# Designing a minibinder for a bacterial nucleotidyl transferase domain

How can one small protein satisfy a surface that is both greasy and charged? The target, a bacterial polymerase nucleotidyl transferase domain-containing protein, offers a strand running from L76 to L80, with hydrophobic F62 and V96 on nearby helices. Among these lie acidic D41 and D77 and basic R58, R59 and R99.

Target sequence: MKHLNQQAIDQLVQTIVQEVDPETVILFGYHARGDARPDSDVDVMVIEQEPFSAQRSRRAEFSRLSAALREFPSALDILLYSCEEFDYWKDSPNHVVGRAQREGKVLHVRH

Starting binder, 91 residues: MKLVDVQLIRVRPKGSEPDDPEVIVVGVIDVEDLDDEEIRALFKANRERLRSLGYEVQKSMDIGIISEDEAEEIIEELRSRPDVRVIIIEN

Backbone model:
Amino acid sequence: MKHLNQQAIDQLVQTIVQEVDPETVILFGYHARGDARPDSDVDVMVIEQEPFSAQRSRRAEFSRLSAALREFPSALDILLYSCEEFDYWKDSPNHVVGRAQREGKVLHVRH
Amino acid sequence: MKLVDVQLIRVRPKGSEPDDPEVIVVGVIDVEDLDDEEIRALFKANRERLRSLGYEVQKSMDIGIISEDEAEEIIEELRSRPDVRVIIIEN
């Protein structure tokens, strides 16, 4: 049974920042609310300034982040959004972005 | 043009060896008449089903809503890689 501790969170954030230099990283879902089981997926939203495109695809980023985070002890569910996409959905009551905005724990903000 | 929502899931089969091919599951959901919460619930159900079949779920990432043709292109590109095994789940 694995517990998500602060050292693991710090390493997760450091790795994401090194790989993609995001504007914001938000922990959401059960771990952010404090009602996670130890085996719950770790839900992380990564918000990046530049839109995705043919030259910067989510698929390529999945491969890169997945390889860099292979040592992370829990299952990760990673959601990638651009700032424009996040701003569009952030006030929606029925969208995961809106829930992350209201209930999430901000792990990182770009300087 | 038909739109789908796509999630990529990296899994490890039970009993796999370190040099076995990488296993990528492509979850594809027809988004007609579904809201975001329902789509995310279906993606979560897919991951739980994989666990019940003996897979260790390692990472997942939502690609987002794309055309069916774009989803097919992603699948074919993954299948073209000699060190990757592709599994498709459609809902």
């Amino acid at each position: 049974m694995k517990h998500l501790n602060q050292q693991a969170i710090d390493q997760l954030v450091q790795t994401i920042v090194q790989e993609v230099d995001p504007e914001t990283v938000i922990l959401f879902g059960y771990h952010a609310r404090g009602d996670a089981r130890p085996d719950s997926d770790v839900d992380v939203m990564v918000i990046e300034q530049e839109p995705f495109s043919a030259q910067r695809s989510r698929r390529a980023e999945f491969s890169r982040l997945s390889a860099a985070l292979r040592e992370f002890p829990s299952a990760l569910d990673i959601l990638l959004y651009s700032c424009e996409e996040f701003d569009y959905w952030k006030d929606s009551p029925n969208h995961v972005v809106g829930r992350a905005q209201r209930e999430g724990k901000v792990l990182h903000v770009r300087h | 043009m038909k739109l789908v929502d796509v999630q990529l899931i990296r899994v490890r089969p039970k009993g796999s060896e370190p040099d076995d091919p990488e296993v990528i599951v492509v979850g594809v959901i027809d988004v007609e008449d579904l809201d975001d919460e329902e789509i995310r619930a279906l993606f979560k159900a897919n991951r739980e089903r994989l666990r019940s079949l003996g897979y260790e779920v390692q990472k997942s990432m939502d690609i987002g809503i794309i055309s069916e043709d774009e989803a097919e292109e992603i699948i074919e590109e993954l299948r073209s890689r000699p060190d990757v095994r592709v599994i498709i789940i459609e809902n």

The binder's third strand pairs with that target strand, while its first helix reaches target D41, D77 and V96. All structures and outcomes here come from computation, not measurement. Each variant is made from, and compared with, the template, meaning the best design so far. Mutations always refer to the binder.

## 1. E37→L, L78→Y, R79→E

Q: Does this variant show enhanced predicted affinity over the starting design?

A: Yes, greatly enhanced, and it becomes the template. In the binder's first helix, E37 gives up a salt bridge with target R99, and leucine nestles against target N94, H95, V96 and R99. In the second helix, Y78 only grazes the target and E79 makes no lasting contact. The broader contact at 37 may help, but no mutation is isolated.

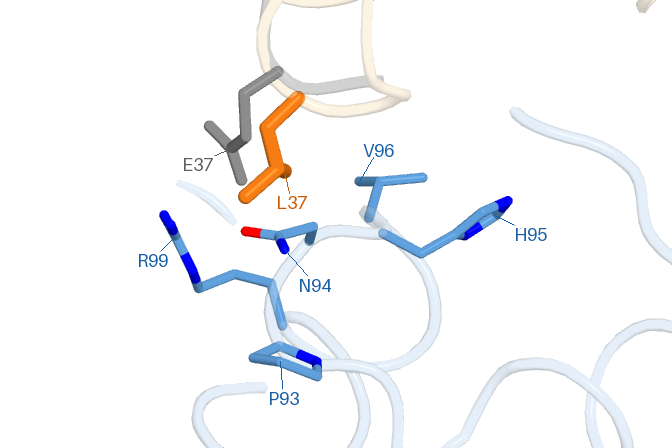
E37→L beside target N94, H95, V96 and R99, with the old side chain gray, the new one orange and target residues blue. Each close-up shows one of several predicted models, with close polar atoms joined by dashes; only those that persist from model to model count as bonds in the text.

## 2. D36→E

Q: What happens to predicted binding when the binder carries D36→E?

A: It deteriorates. Glutamate still touches target H95 and hydrogen-bonds to the V96 backbone, but a backbone bond with target N94 disappears. The extra methylene may fit poorly at this end of the first helix.

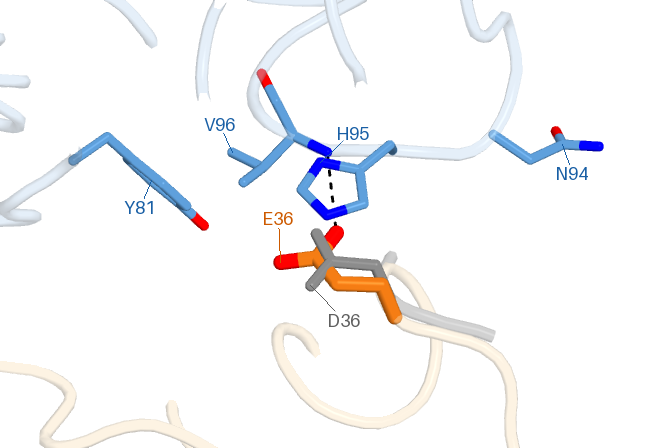
D36→E near target Y81, N94, H95 and V96.

## 3. D62→P

Q: Can D62→P be regarded as beneficial for engaging the target?

A: Yes, it is predicted to help, and it joins the template. On the binder's third strand, aspartate sits near the like charge of target D77. Proline removes that charge and keeps contact with target L79. Its compact, rigid ring may suit the spot well enough to offset a lost backbone hydrogen bond with target I78.

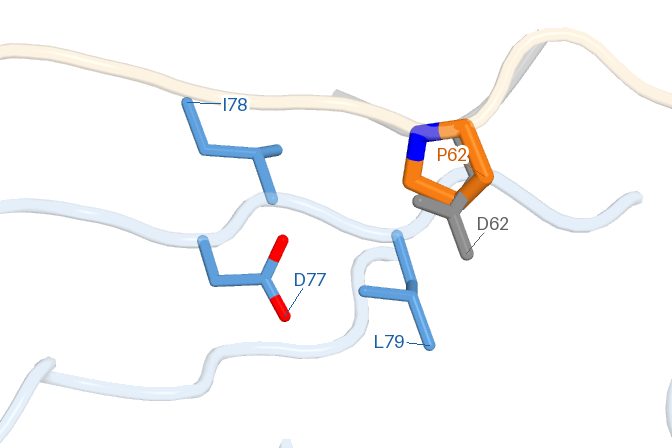
D62→P beside target D77, I78 and L79.

## 4. R47→L, I63→R, I74→Q

Q: Do these mutations weaken predicted binding?

A: Yes, greatly. Binder R47 loses its salt bridges with target D41 and D77, position 63 leaves target R58, and position 74 now only brushes target R59. Any of these losses could contribute.

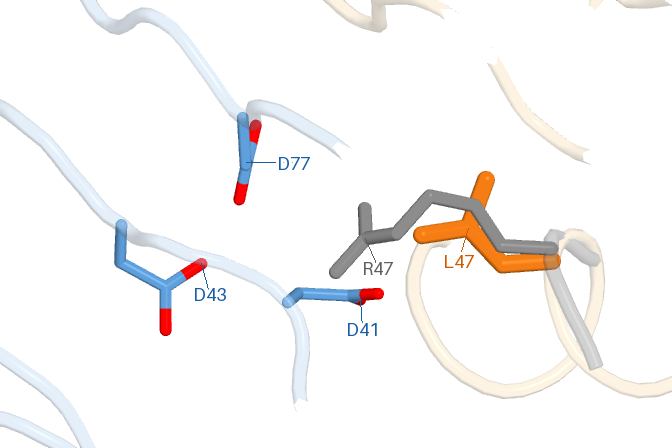
R47→L near target D41, D43 and D77.

## 5. R51→K

Q: Is R51→K worth synthesizing if the goal is tighter binding?

A: No, it is expected to bind worse. Lysine preserves the salt bridge from the first helix to target D41, so the contacts offer no clear explanation. Arginine's broad guanidinium group may hold the carboxylate better.

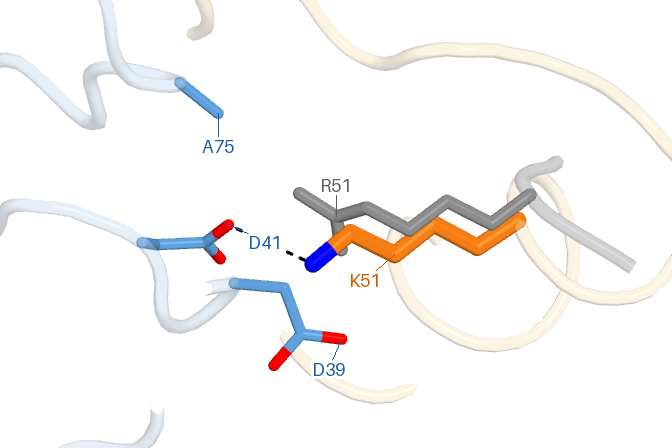
R51→K near target D39, D41 and A75.

## 6. Y55→F

Q: Does Y55→F enhance predicted affinity over the template?

A: No, it is comparable, and the template keeps tyrosine. Neither ring at this third-strand position makes lasting contact with the target, which probably explains why the hydroxyl is dispensable.

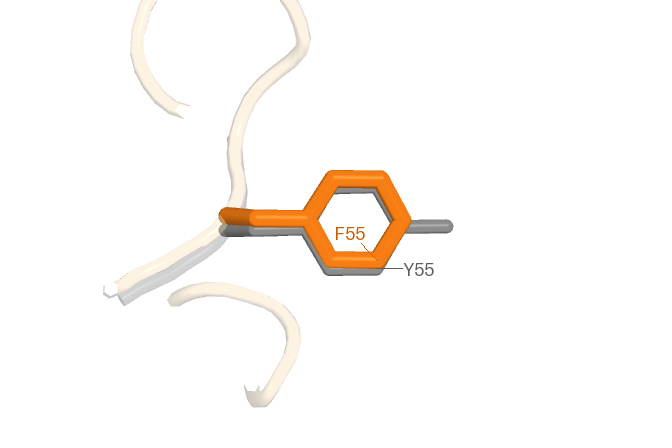
Y55→F, with no target residue close enough to draw.

## 7. S60→D

Q: What happens to predicted binding with S60→D?

A: It deteriorates sharply, leaving no reliable bound arrangement. Binder S60 sits within the strand pairing, making backbone bonds with target L76 and I78 and a hydrogen bond to D77. Aspartate would put a larger, charged group into what may be a tight space.

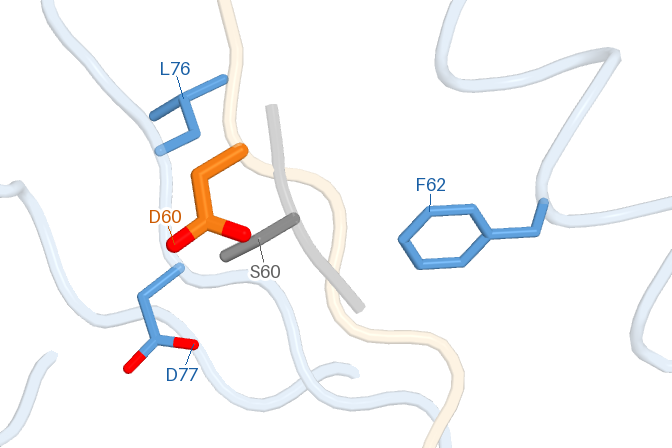
S60→D near target F62, L76 and D77.

## 8. D35→P, S60→E, I63→V

Q: Can this combination be regarded as beneficial?

A: No, it is predicted to be highly detrimental, and the binder cannot be placed with confidence. In the template, loop residue D35 touches target N94 and I63 touches target R58. Another acid at binder position 60 is a plausible culprit, though the other mutations may share the blame.

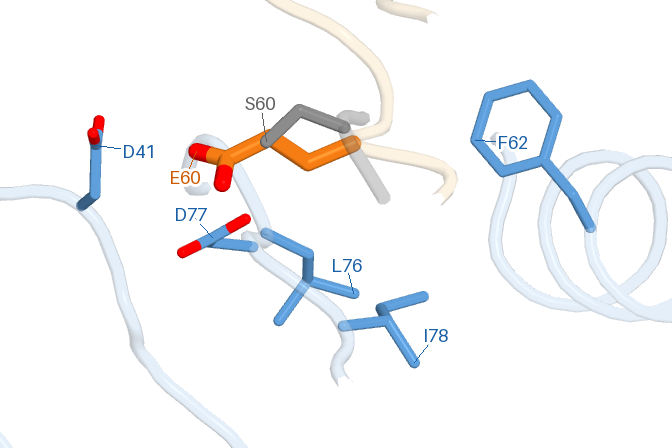
S60→E, laid onto the earlier design's pose, near target D41, F62, L76, D77 and I78.

## 9. S60→K

Q: Does S60→K make the binder weaker in the prediction?

A: Yes, far weaker, again with no dependable complex. Lysine might seem a natural partner for target D77, yet both charges fare badly here. The strand pairing probably needs a small, neutral residue at this position.

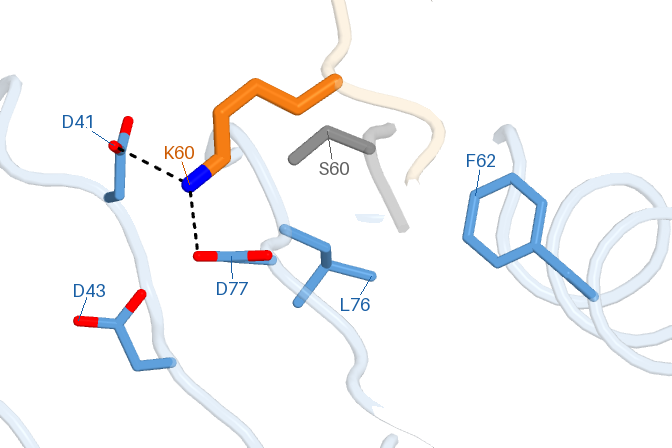
S60→K near target D41, D43, F62, L76 and D77.

## 10. L37→T

Q: Is L37→T worth synthesizing for tighter binding?

A: Probably not; predicted binding looks unchanged, so leucine stays. Threonine trades contact with target N94, H95 and V96 for a hydrogen bond to R99, and binder D36 gains a salt bridge with that arginine. Polar contacts here can apparently stand in for nonpolar ones.

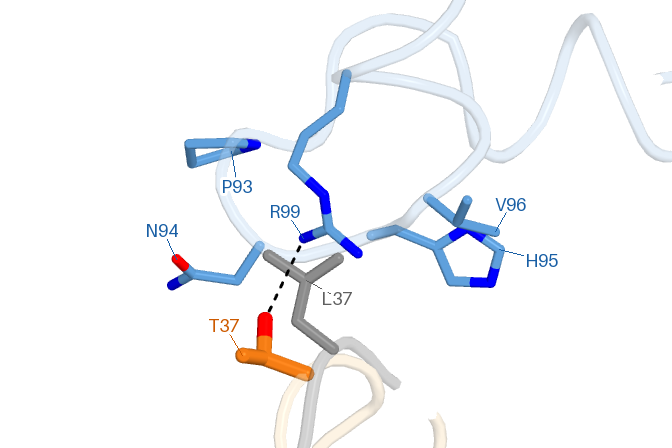
L37→T beside target N94, H95, V96 and R99.

## 11. L8→K

Q: Does the L8→K variant show enhanced predicted affinity?

A: No, it is greatly diminished. From the binder's first strand, leucine rests against target R59 and F62, whereas lysine holds neither. Binder M61 and I63 also lose contacts, suggesting that leucine supports a larger hydrophobic cluster.

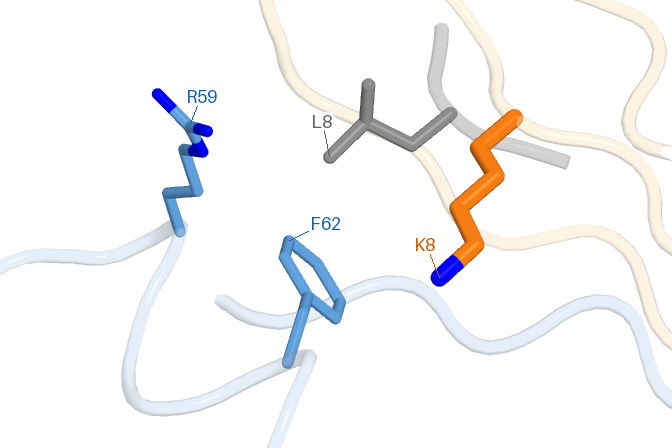
L8→K beside target R59 and F62.

## 12. L8→S

Q: What happens to predicted binding with L8→S?

A: It deteriorates severely, and no trustworthy placement emerges. Serine adds no charge but is probably too small and polar to cover target F62. Together with the lysine result, this points to a need for nonpolar bulk.

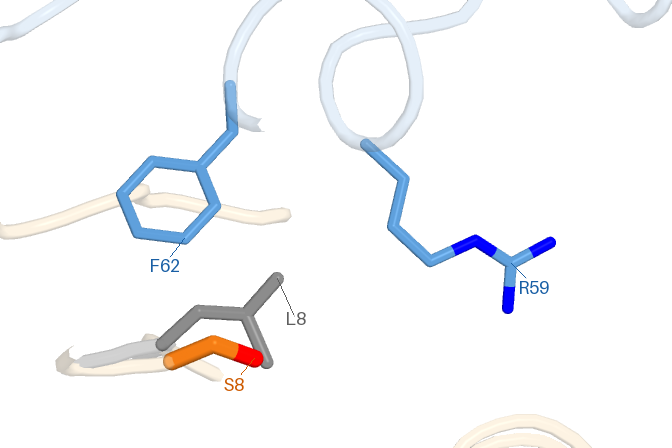
L8→S, laid onto the earlier design's pose, beside target R59 and F62.

## 13. D36→I, L37→I, R40→K

Q: Can these first-helix mutations be regarded as beneficial?

A: No, they are predicted to be very harmful, and the bound position becomes uncertain. All three original residues contact target V96. Isoleucine lacks the hydrogen-bonding side chain of binder D36, and two β-branched residues may strain the helix, but the effects cannot be separated.

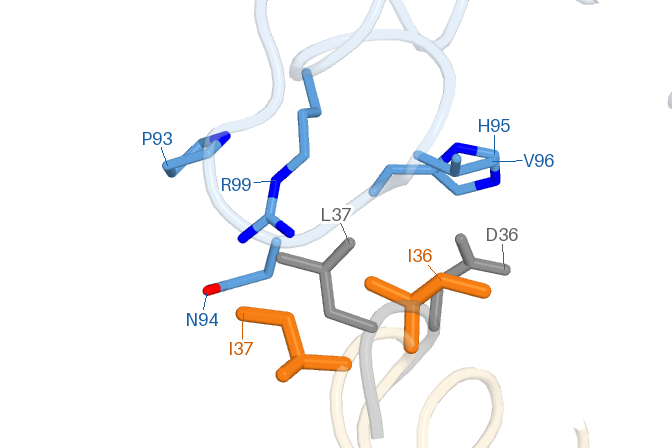
D36→I and L37→I, laid onto the earlier design's pose, near target N94, H95, V96 and R99.

## 14. L37→D, M61→E, P62→R

Q: Do these mutations make the binder weaker in the prediction?

A: Yes, much weaker, and it shifts on the target. Binder D37 forms salt bridges with target R33 and R99, and binder R62 lies against target D77 and L79. Meanwhile, glutamate at 61 keeps target F62 and hydrogen-bonds to S66, but loses methionine's contacts with R58, I78 and L80. Charge in that greasy patch is one likely cost.

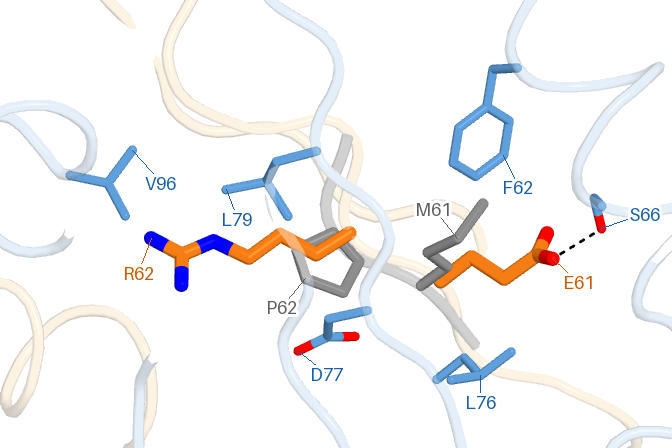
M61→E and P62→R, with the old binder laid onto the new pose, near target F62, S66, D77 and L79.

## 15. D35→W, L37→F, R47→Y

Q: Is this variant worth synthesizing for tighter binding?

A: No, it is expected to bind far worse, with no convincing docked structure. Two large rings may crowd target N94, while tyrosine cannot reproduce binder R47's salt bridges with target D41 and D77. Which matters more is unresolved.

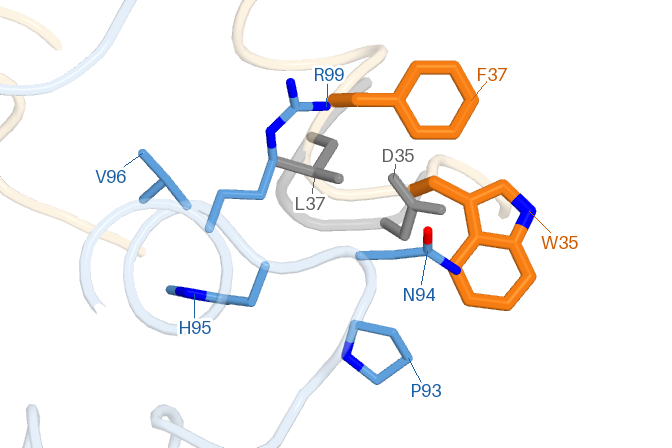
L37→F and D35→W near target N94, H95, V96 and R99.

## 16. Q58→L, P62→R, E77→A

Q: Does this variant show enhanced predicted affinity?

A: No, it is diminished. Binder L58 keeps the backbone bond with target L76. However, arginine at 62 loses proline's contact with target L79, and alanine in the second helix cannot form a salt bridge with target R59. Either loss could matter.

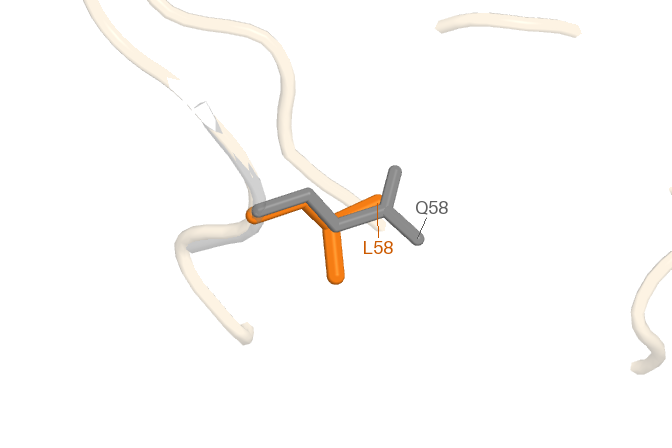
Q58→L, with no target residue near enough to show.

## 17. P62→F

Q: What happens to predicted binding with P62→F?

A: It deteriorates greatly. Phenylalanine restores the backbone bond with target I78 and touches target L79 and Y81, so the contacts do not readily explain the result. Since it too is uncharged, proline's advantage may lie in shape as well as neutrality.

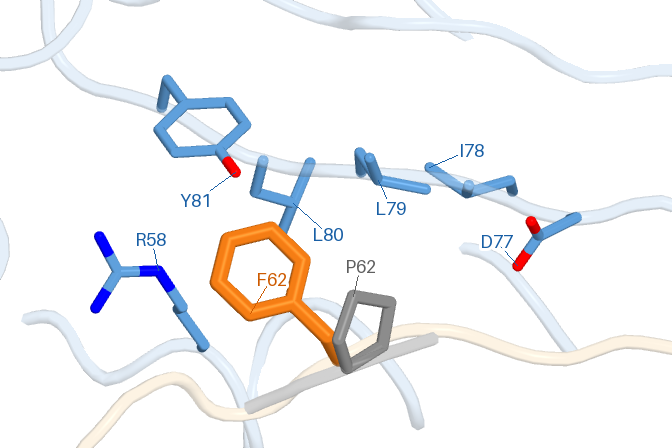
P62→F near target D77, I78, L79 and Y81.

## 18. R51→Q

Q: Can R51→Q be regarded as beneficial?

A: No, it is predicted to be detrimental. Neutral glutamine loses the salt bridge with target D41 and finds no replacement. Lysine also falls short, so arginine's reach and shape probably count alongside its charge.

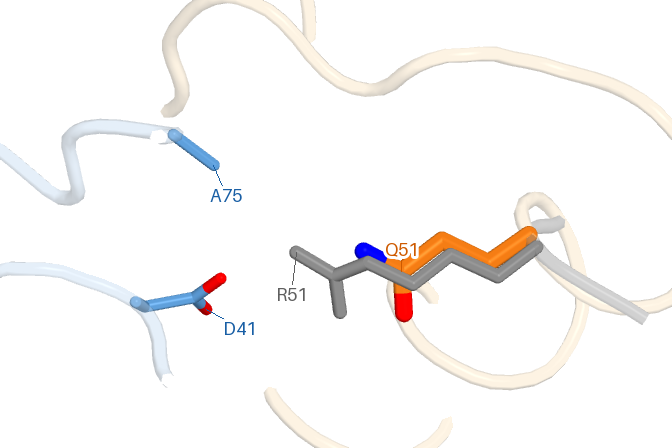
R51→Q near target D41 and A75.

## 19. K59→L

Q: Does K59→L make the binder weaker in the prediction?

A: No, far stronger, and the mutation is kept. On the third strand, lysine lies against target F62, S66, L69 and L76 and hydrogen-bonds to the L69 backbone. Leucine gives up L69 but reaches target I78, while binder I24 gains contact with target F62. A nonpolar side chain probably suits this largely hydrophobic groove better.

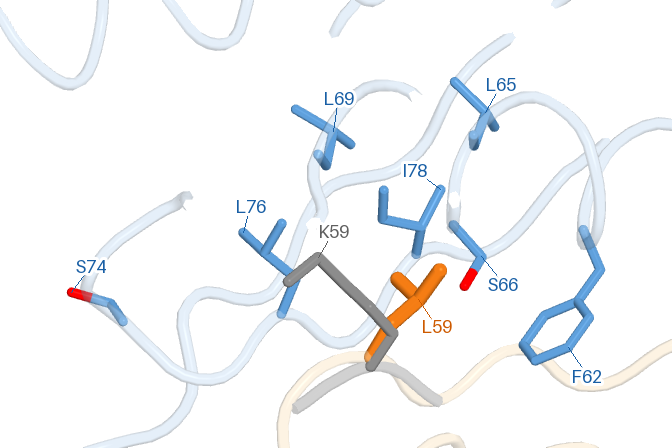
K59→L among target F62, L65, S66, L69, L76 and I78.

## What this target wants from a binder

The best design carries E37→L, K59→L, D62→P, L78→Y and R79→E. It is predicted to bind far better than the start, with a confidently modelled interface.

Final sequence: MKLVDVQLIRVRPKGSEPDDPEVIVVGVIDVEDLDDLEIRALFKANRERLRSLGYEVQLSMPIGIISEDEAEEIIEEYESRPDVRVIIIEN

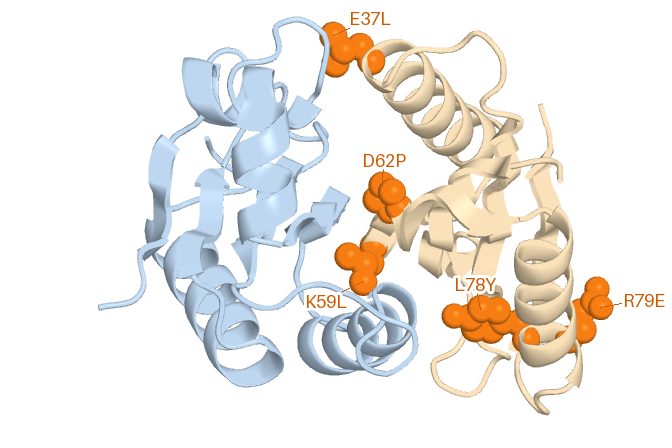
The final complex, with the target pale blue, the binder pale orange and side chains that differ from the start as orange spheres.

The predictions favor a binder strand that pairs with target L76 and I78 through positions 58 and 60, with small, neutral serine at 60 and compact proline at 62. Around target F62, they favor nonpolar side chains: leucine at binder positions 8 and 59, alongside M61, although M61 is never varied alone.

At the polar edges, they favor arginine at binder position 51 facing target D41, and aspartate over glutamate at 36. Binder R47 and E77 supply further salt bridges, though they change only in combinations. Position 37 accepts leucine or threonine.

The predictions argue against either charge at binder position 60, polar residues at 8 and a bulky ring at 62, even when that ring adds contacts.